# Fitting an antibody Fv to a Saprospirales heme-binding protein

The binder covers a largely hydrophobic helical surface near the C-terminus of a heme-binding protein from Saprospirales, along with neighboring strands and loops. It is an antibody Fv whose heavy chain lies across the helical surface while its light chain meets an adjacent loop.

Target sequence: MKNILFLFLLILICINAGKAQETQPTFDLTLQGANQIMAAAVQYATSHHAPGAAITIVDDAGTMVLMQRMDGTFLISSEISYHKAQSAALFRFPTSKLEDNINNGRFALLSTGETSLKGGIPIVYHNNVIGAIGVSGAATADQDVEIATAGLTAAFLNEQ

Starting design: VH: QVQLLQSGAELVRPGASVTLSCKASGYNIATGLIHWVKQTPVRGLDWIGAFGPLVDKSASNQKVKGRAILTADKSSSTAYMELRSLTSEDSAVYYCTRAAVWEPVTVWGTGTTVTVSS VL: DVLMTQTPLSLPVSLGGQASISCRSSQSLLNRYGDNFVEWYLQKPGQSPKLLIYKASNRDSGVPDRFSGSGSGTDFTLKISRVETEDLGVYYCFQDFYSPPTFGGGTKLEIK

Predicted structure:
Amino acid sequence: MKNILFLFLLILICINAGKAQETQPTFDLTLQGANQIMAAAVQYATSHHAPGAAITIVDDAGTMVLMQRMDGTFLISSEISYHKAQSAALFRFPTSKLEDNINNGRFALLSTGETSLKGGIPIVYHNNVIGAIGVSGAATADQDVEIATAGLTAAFLNEQ
Amino acid sequence: QVQLLQSGAELVRPGASVTLSCKASGYNIATGLIHWVKQTPVRGLDWIGAFGPLVDKSASNQKVKGRAILTADKSSSTAYMELRSLTSEDSAVYYCTRAAVWEPVTVWGTGTTVTVSS
Amino acid sequence: DVLMTQTPLSLPVSLGGQASISCRSSQSLLNRYGDNFVEWYLQKPGQSPKLLIYKASNRDSGVPDRFSGSGSGTDFTLKISRVETEDLGVYYCFQDFYSPPTFGGGTKLEIK
């Protein structure tokens, strides 16, 4: 009798503690979504006369989904755009924040081995980072950021 | 630190047009979207549309399609909404709001009261 | 359009009391991943609306823990324990899961 009551009390405490799930659904960036973002970014770069651009889109784990390099772009830009996208996805904020922190003296960030050059921006859907875009090889680092932002902004407006 | 300062109250006649302004400070207006929201005592809050300054494109609620023209001037960091063919049902407070494409937080403007009166 | 129906339209409460506001959507706001795409806003007198709750149950930064959101699918509830004078105003539920984004009709919280 006493041992049975003690066992029921423990079960009630465990039941009231709330429940964790072994799995959790997430949002995944689709290839169709990546293509829409890419097309808008390339269109912006072309219409704003960028001398070149390499544009990489990664998933939320920083794994490549899609990359395009415009003709005439510096050869290194493909690799750099990929690293910018990876950093933005993994840190879950724009790489401009990493660059700013280093420029303001937080040199320890270099030890992460992640690219800290502006031009990487997370792709956010309903408050979730589902991937990132990285751009390199435009006229300036600021134009890299503009191309990335234009891709994300236009894709949002097209979904409305 | 981020602020959206809206133009002052407007008194207009039916059939006229009005242009509302929304000046951004504390951030680069091109980093996201500017939304416009209508508020009346009867209907509450209604989304009108959004404009992306970098891409010079908008999306709008089908119910106001063709009457609401959304624009921005990046050099003055100011967004605009022109409402055409005004009726008494357009009497409302109009808000602009800002959402960055990578940040979930929405900042609301101060609001502009529009009164459409014969 | 997704219709967001709030009840009650007016909710008188005593200071320190509890308030409960209902929001019902005409379509499910639950995605296949288990998130409910409902936000709650508070508009205090003379002020712009401010976000309180996102994804049905998550408090925005700086929102006191006396605010809680719950519900799933089409039925959502905002609860306020220990109502304070700064909690007075009009509460709105909101969805942007379906285009166009739509708000509920509002619930005015006022002191008895």

Binder residues carry H: (heavy) or L: (light), target residues have no prefix, and numbering is sequential along each chain. All structures and binding effects here come from computation rather than measurement.

At the start, H:L54 and H:V55 rest on the helical stretch from E146 to A154, H:L33 and H:H35 meet F156, and H:W102 lies against P94 and I121. Each variant is built on, and compared with, the best design so far.

## Variant 1: H:A30K, H:V101F, L:F37I

Predicted binding is stronger. In CDR-H1, H:A30 only grazes T149, whereas the longer, positively charged lysine forms a salt bridge with E146. In CDR-H3, H:V101F trades L152 and T153 for the strand residue V124. L:F37I replaces a faint H126 contact with packing against N127. The charge pair plausibly helps, though no substitution is tested alone. All three carry forward.

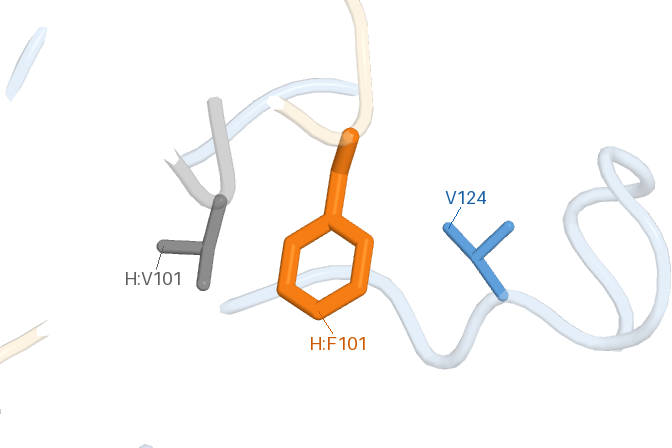
H:V101F beside target V124, with the old binder overlaid on the new pose, the old side chain gray, the new one orange and the target blue. Only one of the repeated predictions is pictured each time, with dashes for its possible hydrogen bonds; the text follows the consensus of the predictions, so the two can differ.

## Variant 2: H:I29F, H:L54I, H:V55I, L:N31F

These substitutions are expected to help. In CDR-H2, H:I54 keeps Y44, E146 and T149 and adds A150 and T153, while H:I55 keeps valine's partners, A150, T153 and A154. In CDR-L1, a marginally engaged asparagine becomes a phenylalanine lying against F27 and N128. H:29 has no steady contact before or after. Fuller hydrophobic packing on both chains may explain the gain, and this becomes the best design so far.

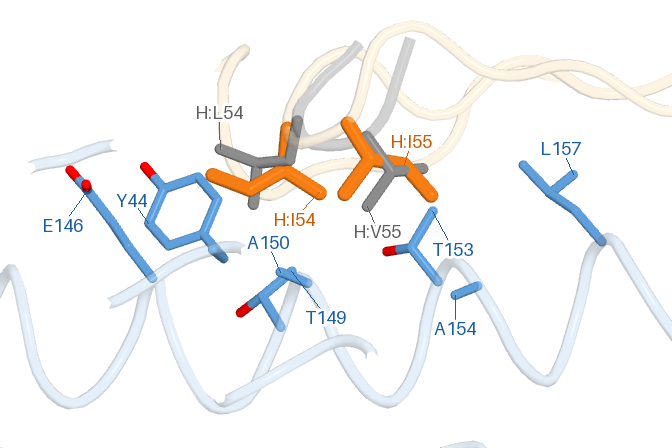
H:L54I and H:V55I with target Y44, E146, T149, A150, T153 and A154.

## Variant 3: H:I54L, L:D35Q, L:I37H

Predicted affinity is lower. Returning to leucine costs H:54 its T153 contact, suggesting that isoleucine's branching fits this helix better. L:Q35 loses a slight contact with N128, and L:H37 hydrogen-bonds to N128 instead of packing against H126. Hydrogen bonds from L:R32 to the F27 backbone, L:Y33 to D60 and L:E39 to N127 disappear, probably outweighing the new one. Nothing is kept.

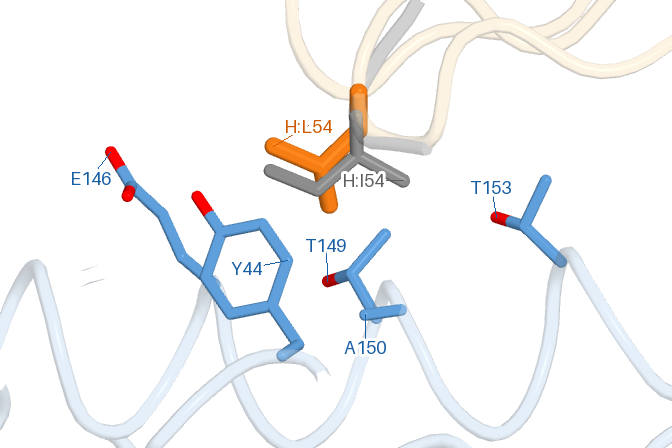
H:I54L with target Y44, E146, T149, A150 and T153.

## Variant 4: H:G52L, H:P104A

Predicted binding is far weaker, and the pair is dropped. Beforehand, H:G52 in CDR-H2 skims T153 and L157, and H:P104 in CDR-H3 skims N127. The variant cannot be placed reliably, so its contacts offer no explanation. Leucine may crowd the helix, or losing proline may loosen CDR-H3.

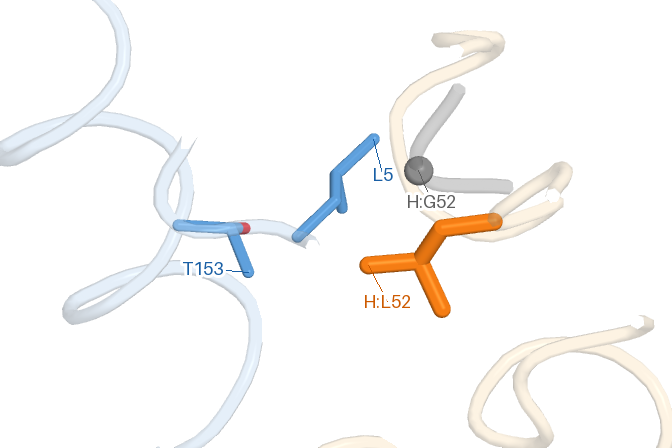
H:G52L with target residues L5 and T153.

## Variant 5: H:H35L, H:F101N, L:F31L, L:D96N

This set is expected to hurt and is not kept. In the best design so far, H:F101 has settled against L152, T153 and F156. Asparagine gives up that patch for V124 and a hydrogen bond to the P122 backbone, and H:L35 also loses F156. L:L31 leaves F27 and gains a backbone hydrogen bond to Q24, while L:N96 loses its backbone bond to H126. The new polar contacts seem a poor exchange for packing against the target's phenylalanines.

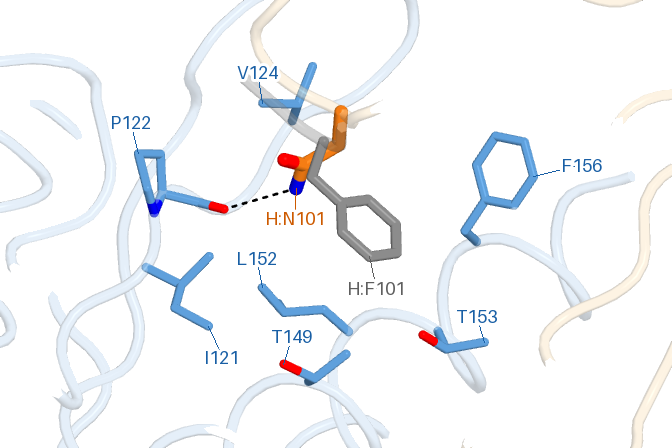
H:F101N with target P122, V124, L152, T153 and F156.

## Variant 6: H:G52M, L:Y98P

Predicted affinity is much lower, so neither substitution stays. H:G52 lies close to the helix, and L:Y98 in CDR-L3 only brushes H126. No dependable pose emerges afterward. Methionine may be too large despite its flexibility, or proline may distort CDR-L3.

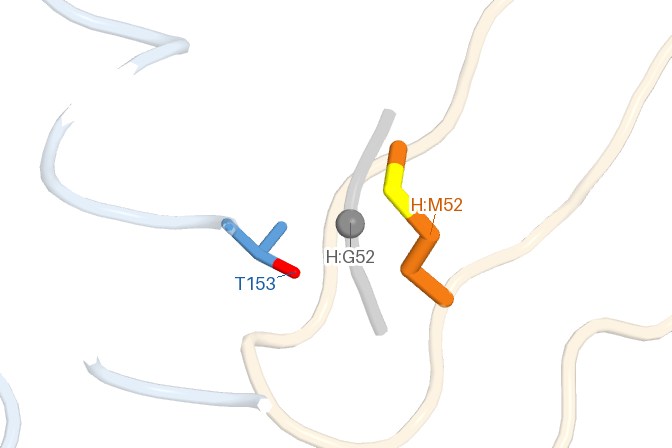
H:G52M beside target T153.

## Variant 7: H:G52L, L:I37M, L:D96E

The combination is expected to hurt greatly and is discarded. Before the change, L:I37 packs against H126 and the L:D96 backbone hydrogen-bonds to it. The new contacts are too uncertain to read. Replacing H:G52 is the feature shared with variants 4 and 6, although disruption around H126 could contribute.

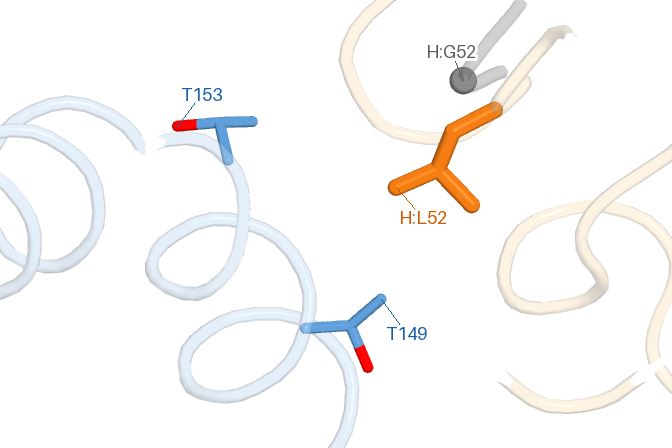
H:G52L with target T149 and T153.

## Variant 8: H:K30T, L:Y98R, L:S99I

Predicted binding is weaker. Short, neutral H:T30 cannot keep the E146 salt bridge, and neighboring H:T31 loses T149. L:R98 finds no steady partner, while L:I99 gains packing against the terminal E159 and Q160. Covering these polar residues apparently fails to offset the losses, which include the L:E39 bond to N127. The best design so far stands.

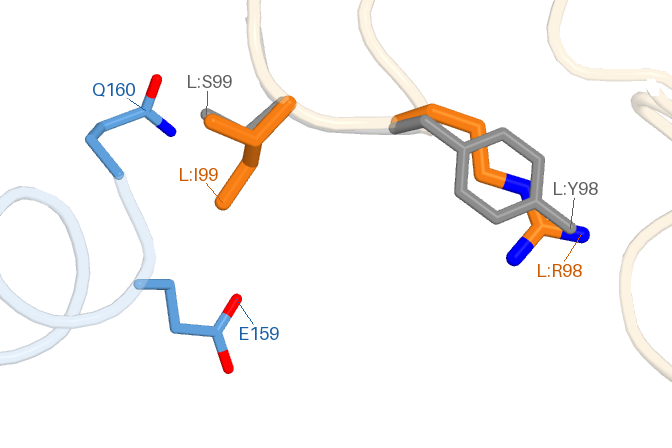
L:S99I and L:Y98R with target E159 and Q160, the old binder overlaid on the new pose.

## Variant 9: H:T31Y, H:I55W, L:R32L

Predicted affinity falls steeply, and the set is dropped. L:R32 normally forms salt bridges with D28 and D60 and hydrogen-bonds to the F27 backbone, chemistry that a leucine side chain lacks. H:T31 and H:I55 already touch the helix, where large rings may not fit. With no trustworthy pose for the variant, both explanations remain inferences.

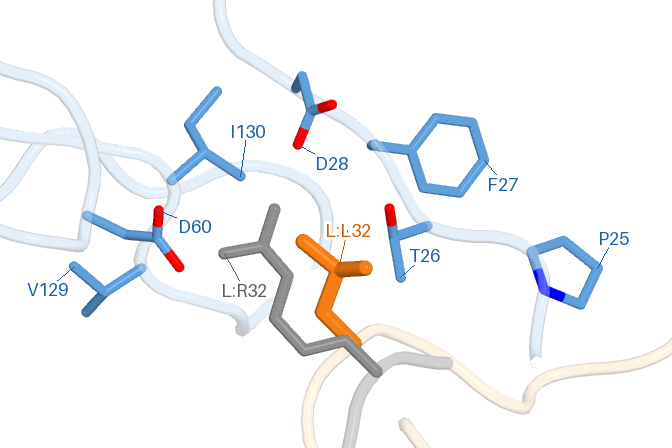
L:R32L overlaid on the earlier design's pose, with target T26, F27, D28 and D60.

## Variant 10: H:L33F, L:F31E, L:S99Y

Here predicted binding is much weaker. L:E31 exchanges packing against F27 and N128 for a salt bridge with R92, and the hydrogen bonds from L:R32 to F27 and L:E39 to N127 vanish. H:F33 adds T153 and L157, and L:Y99 engages H126 and Q160 as H:W47 loses Q160. Disturbing the hold of CDR-L1 may cost more than the new rings supply. None carries forward.

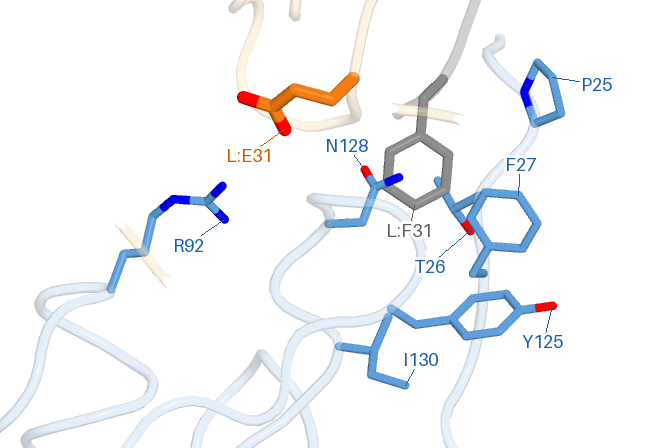
L:F31E with target F27, R92, Y125 and N128.

## Variant 11: H:A50F, L:I37E, L:D96S

These changes are expected to hurt badly and are not retained. H:F50 packs against F156, L157 and Q160, but H:H35, H:A59 and H:W47 respectively lose those same partners, so the ring seems to displace its neighbors. L:E37 and L:S96 both shift from H126 to N127, possibly loosening the fit around that loop.

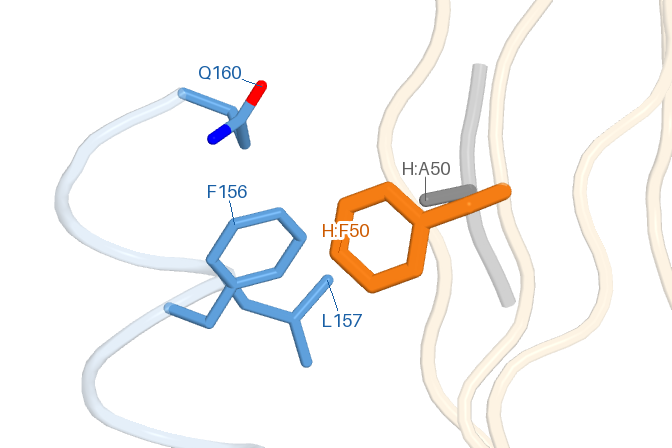
H:A50F with target F156, L157 and Q160.

## Variant 12: H:T31G, H:G52H, L:S99L

Predicted affinity is far lower, and nothing is kept. Glycine removes the H:T31 side chain near T149, while L:S99 has only slight contacts with E159 and Q160 to lose. As in the other variants that enlarge H:G52, no reliable pose results. That position may need glycine's small size or its backbone freedom.

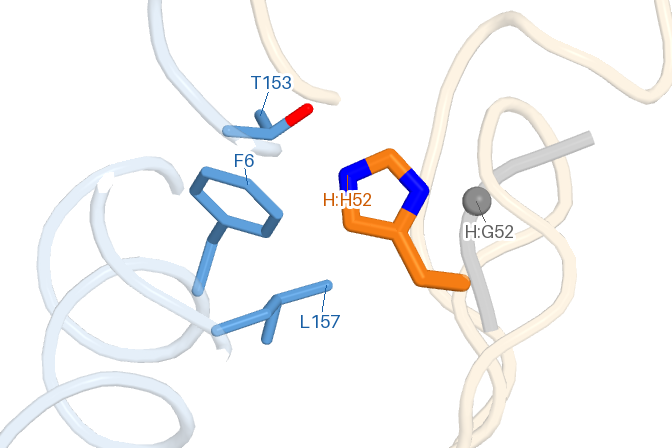
H:G52H with target F6, T153 and L157.

## Variant 13: L:F31L, L:R32L

The pair weakens predicted binding and is set aside. L:L31 retains F27 but loses N128. L:L32 merely grazes P25, giving up arginine's salt bridges to D28 and D60, its bond to the F27 backbone and its packing against T26. With only CDR-L1 changed, this supports the loop's importance, though it does not separate the two positions.

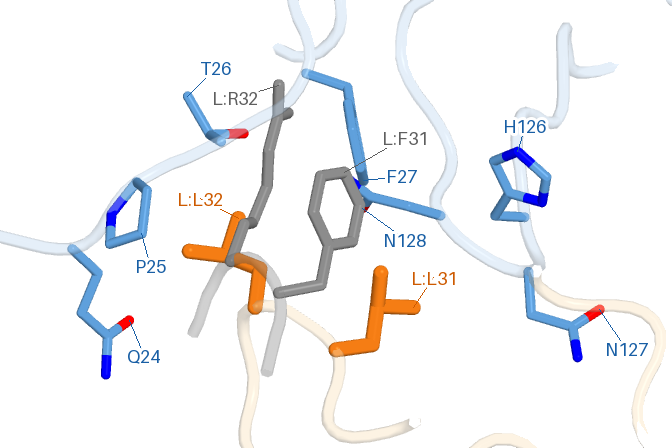
L:R32L and L:F31L with target P25, T26, F27 and N128.

## Variant 14: H:L33S, H:I55Y, H:S58L, L:F97L

Binding is predicted to be far weaker, so the set is discarded. It shrinks H:L33, which meets F156, and L:F97, which meets F27 and H126, while enlarging H:S58 near L157. The resulting pose is unreliable. As in variant 9, a ring at H:55 may be too bulky against A150 and A154, but lost packing elsewhere could matter as much.

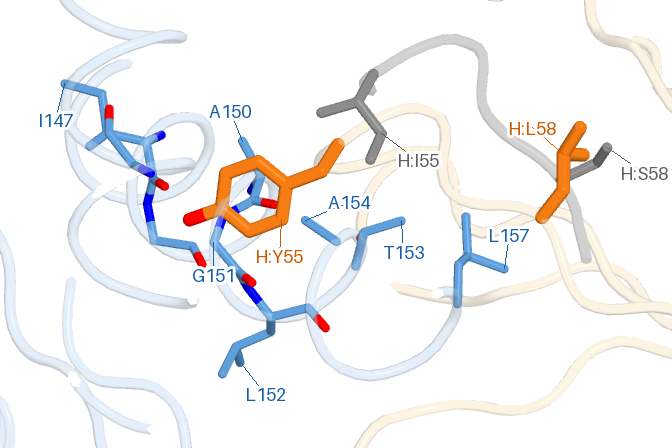
H:I55Y and H:S58L overlaid on the earlier design's pose, with target A150, T153, A154 and L157.

## Variant 15: H:A99S, H:A100I

Predicted affinity is higher, and both substitutions are kept. Neither CDR-H3 position has a steady target contact before or after. Elsewhere, L:R32 gains a hydrogen bond to T26, while H:K30 and H:T31 lose packing and L:Y33 loses its D60 bond. These contacts do not explain the gain; an effect on loop shape is possible.

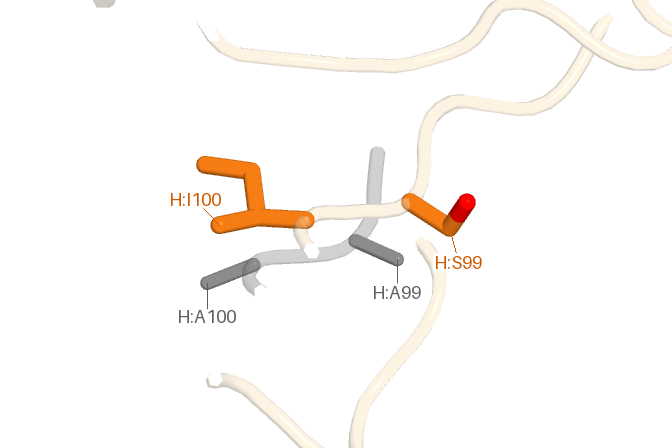
H:A99S and H:A100I, with no target residue near enough to draw.

## The resulting design

Variant 15 is the best overall, with far stronger predicted binding than the start and a confidently modelled interface. It carries H:I29F, H:A30K, H:L54I, H:V55I, H:A99S, H:A100I, H:V101F, L:N31F and L:F37I.

Final design: VH: QVQLLQSGAELVRPGASVTLSCKASGYNFKTGLIHWVKQTPVRGLDWIGAFGPIIDKSASNQKVKGRAILTADKSSSTAYMELRSLTSEDSAVYYCTRSIFWEPVTVWGTGTTVTVSS VL: DVLMTQTPLSLPVSLGGQASISCRSSQSLLFRYGDNIVEWYLQKPGQSPKLLIYKASNRDSGVPDRFSGSGSGTDFTLKISRVETEDLGVYYCFQDFYSPPTFGGGTKLEIK

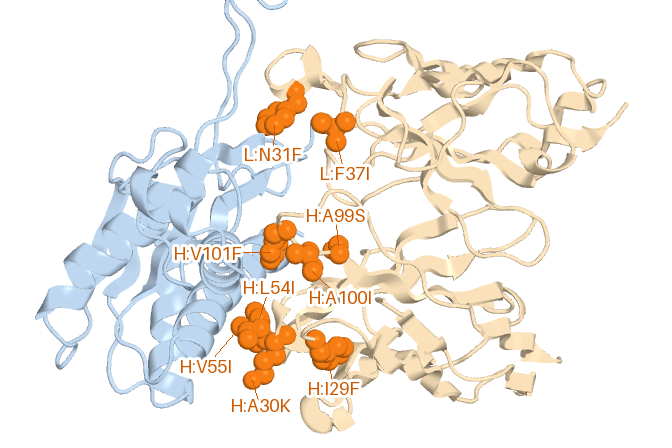
The final complex, with the target pale blue, the binder pale orange and side chains that differ from the start as orange spheres.

## What this target wants

Every variant combines substitutions, so preferences at single positions are inferred. On the helical surface, the predictions favor closely fitted hydrophobic side chains: isoleucines at H:54 and H:55 around A150 and T153, and H:F101, H:L33 and H:H35 around F156. Lysine at H:30 complements E146, and H:W102 covers P94 and I121.

On the light-chain side, they favor phenylalanines at L:31 and L:97 against F27, arginine at L:32 for the acidic D28 and D60, and L:I37 and L:D96 beside H126.

They also favor keeping H:G52 and avoiding large rings at H:50 and H:55, negative charge at L:31 and L:37, and new contacts that come at the expense of the F27 and F156 packing or the retained salt bridges.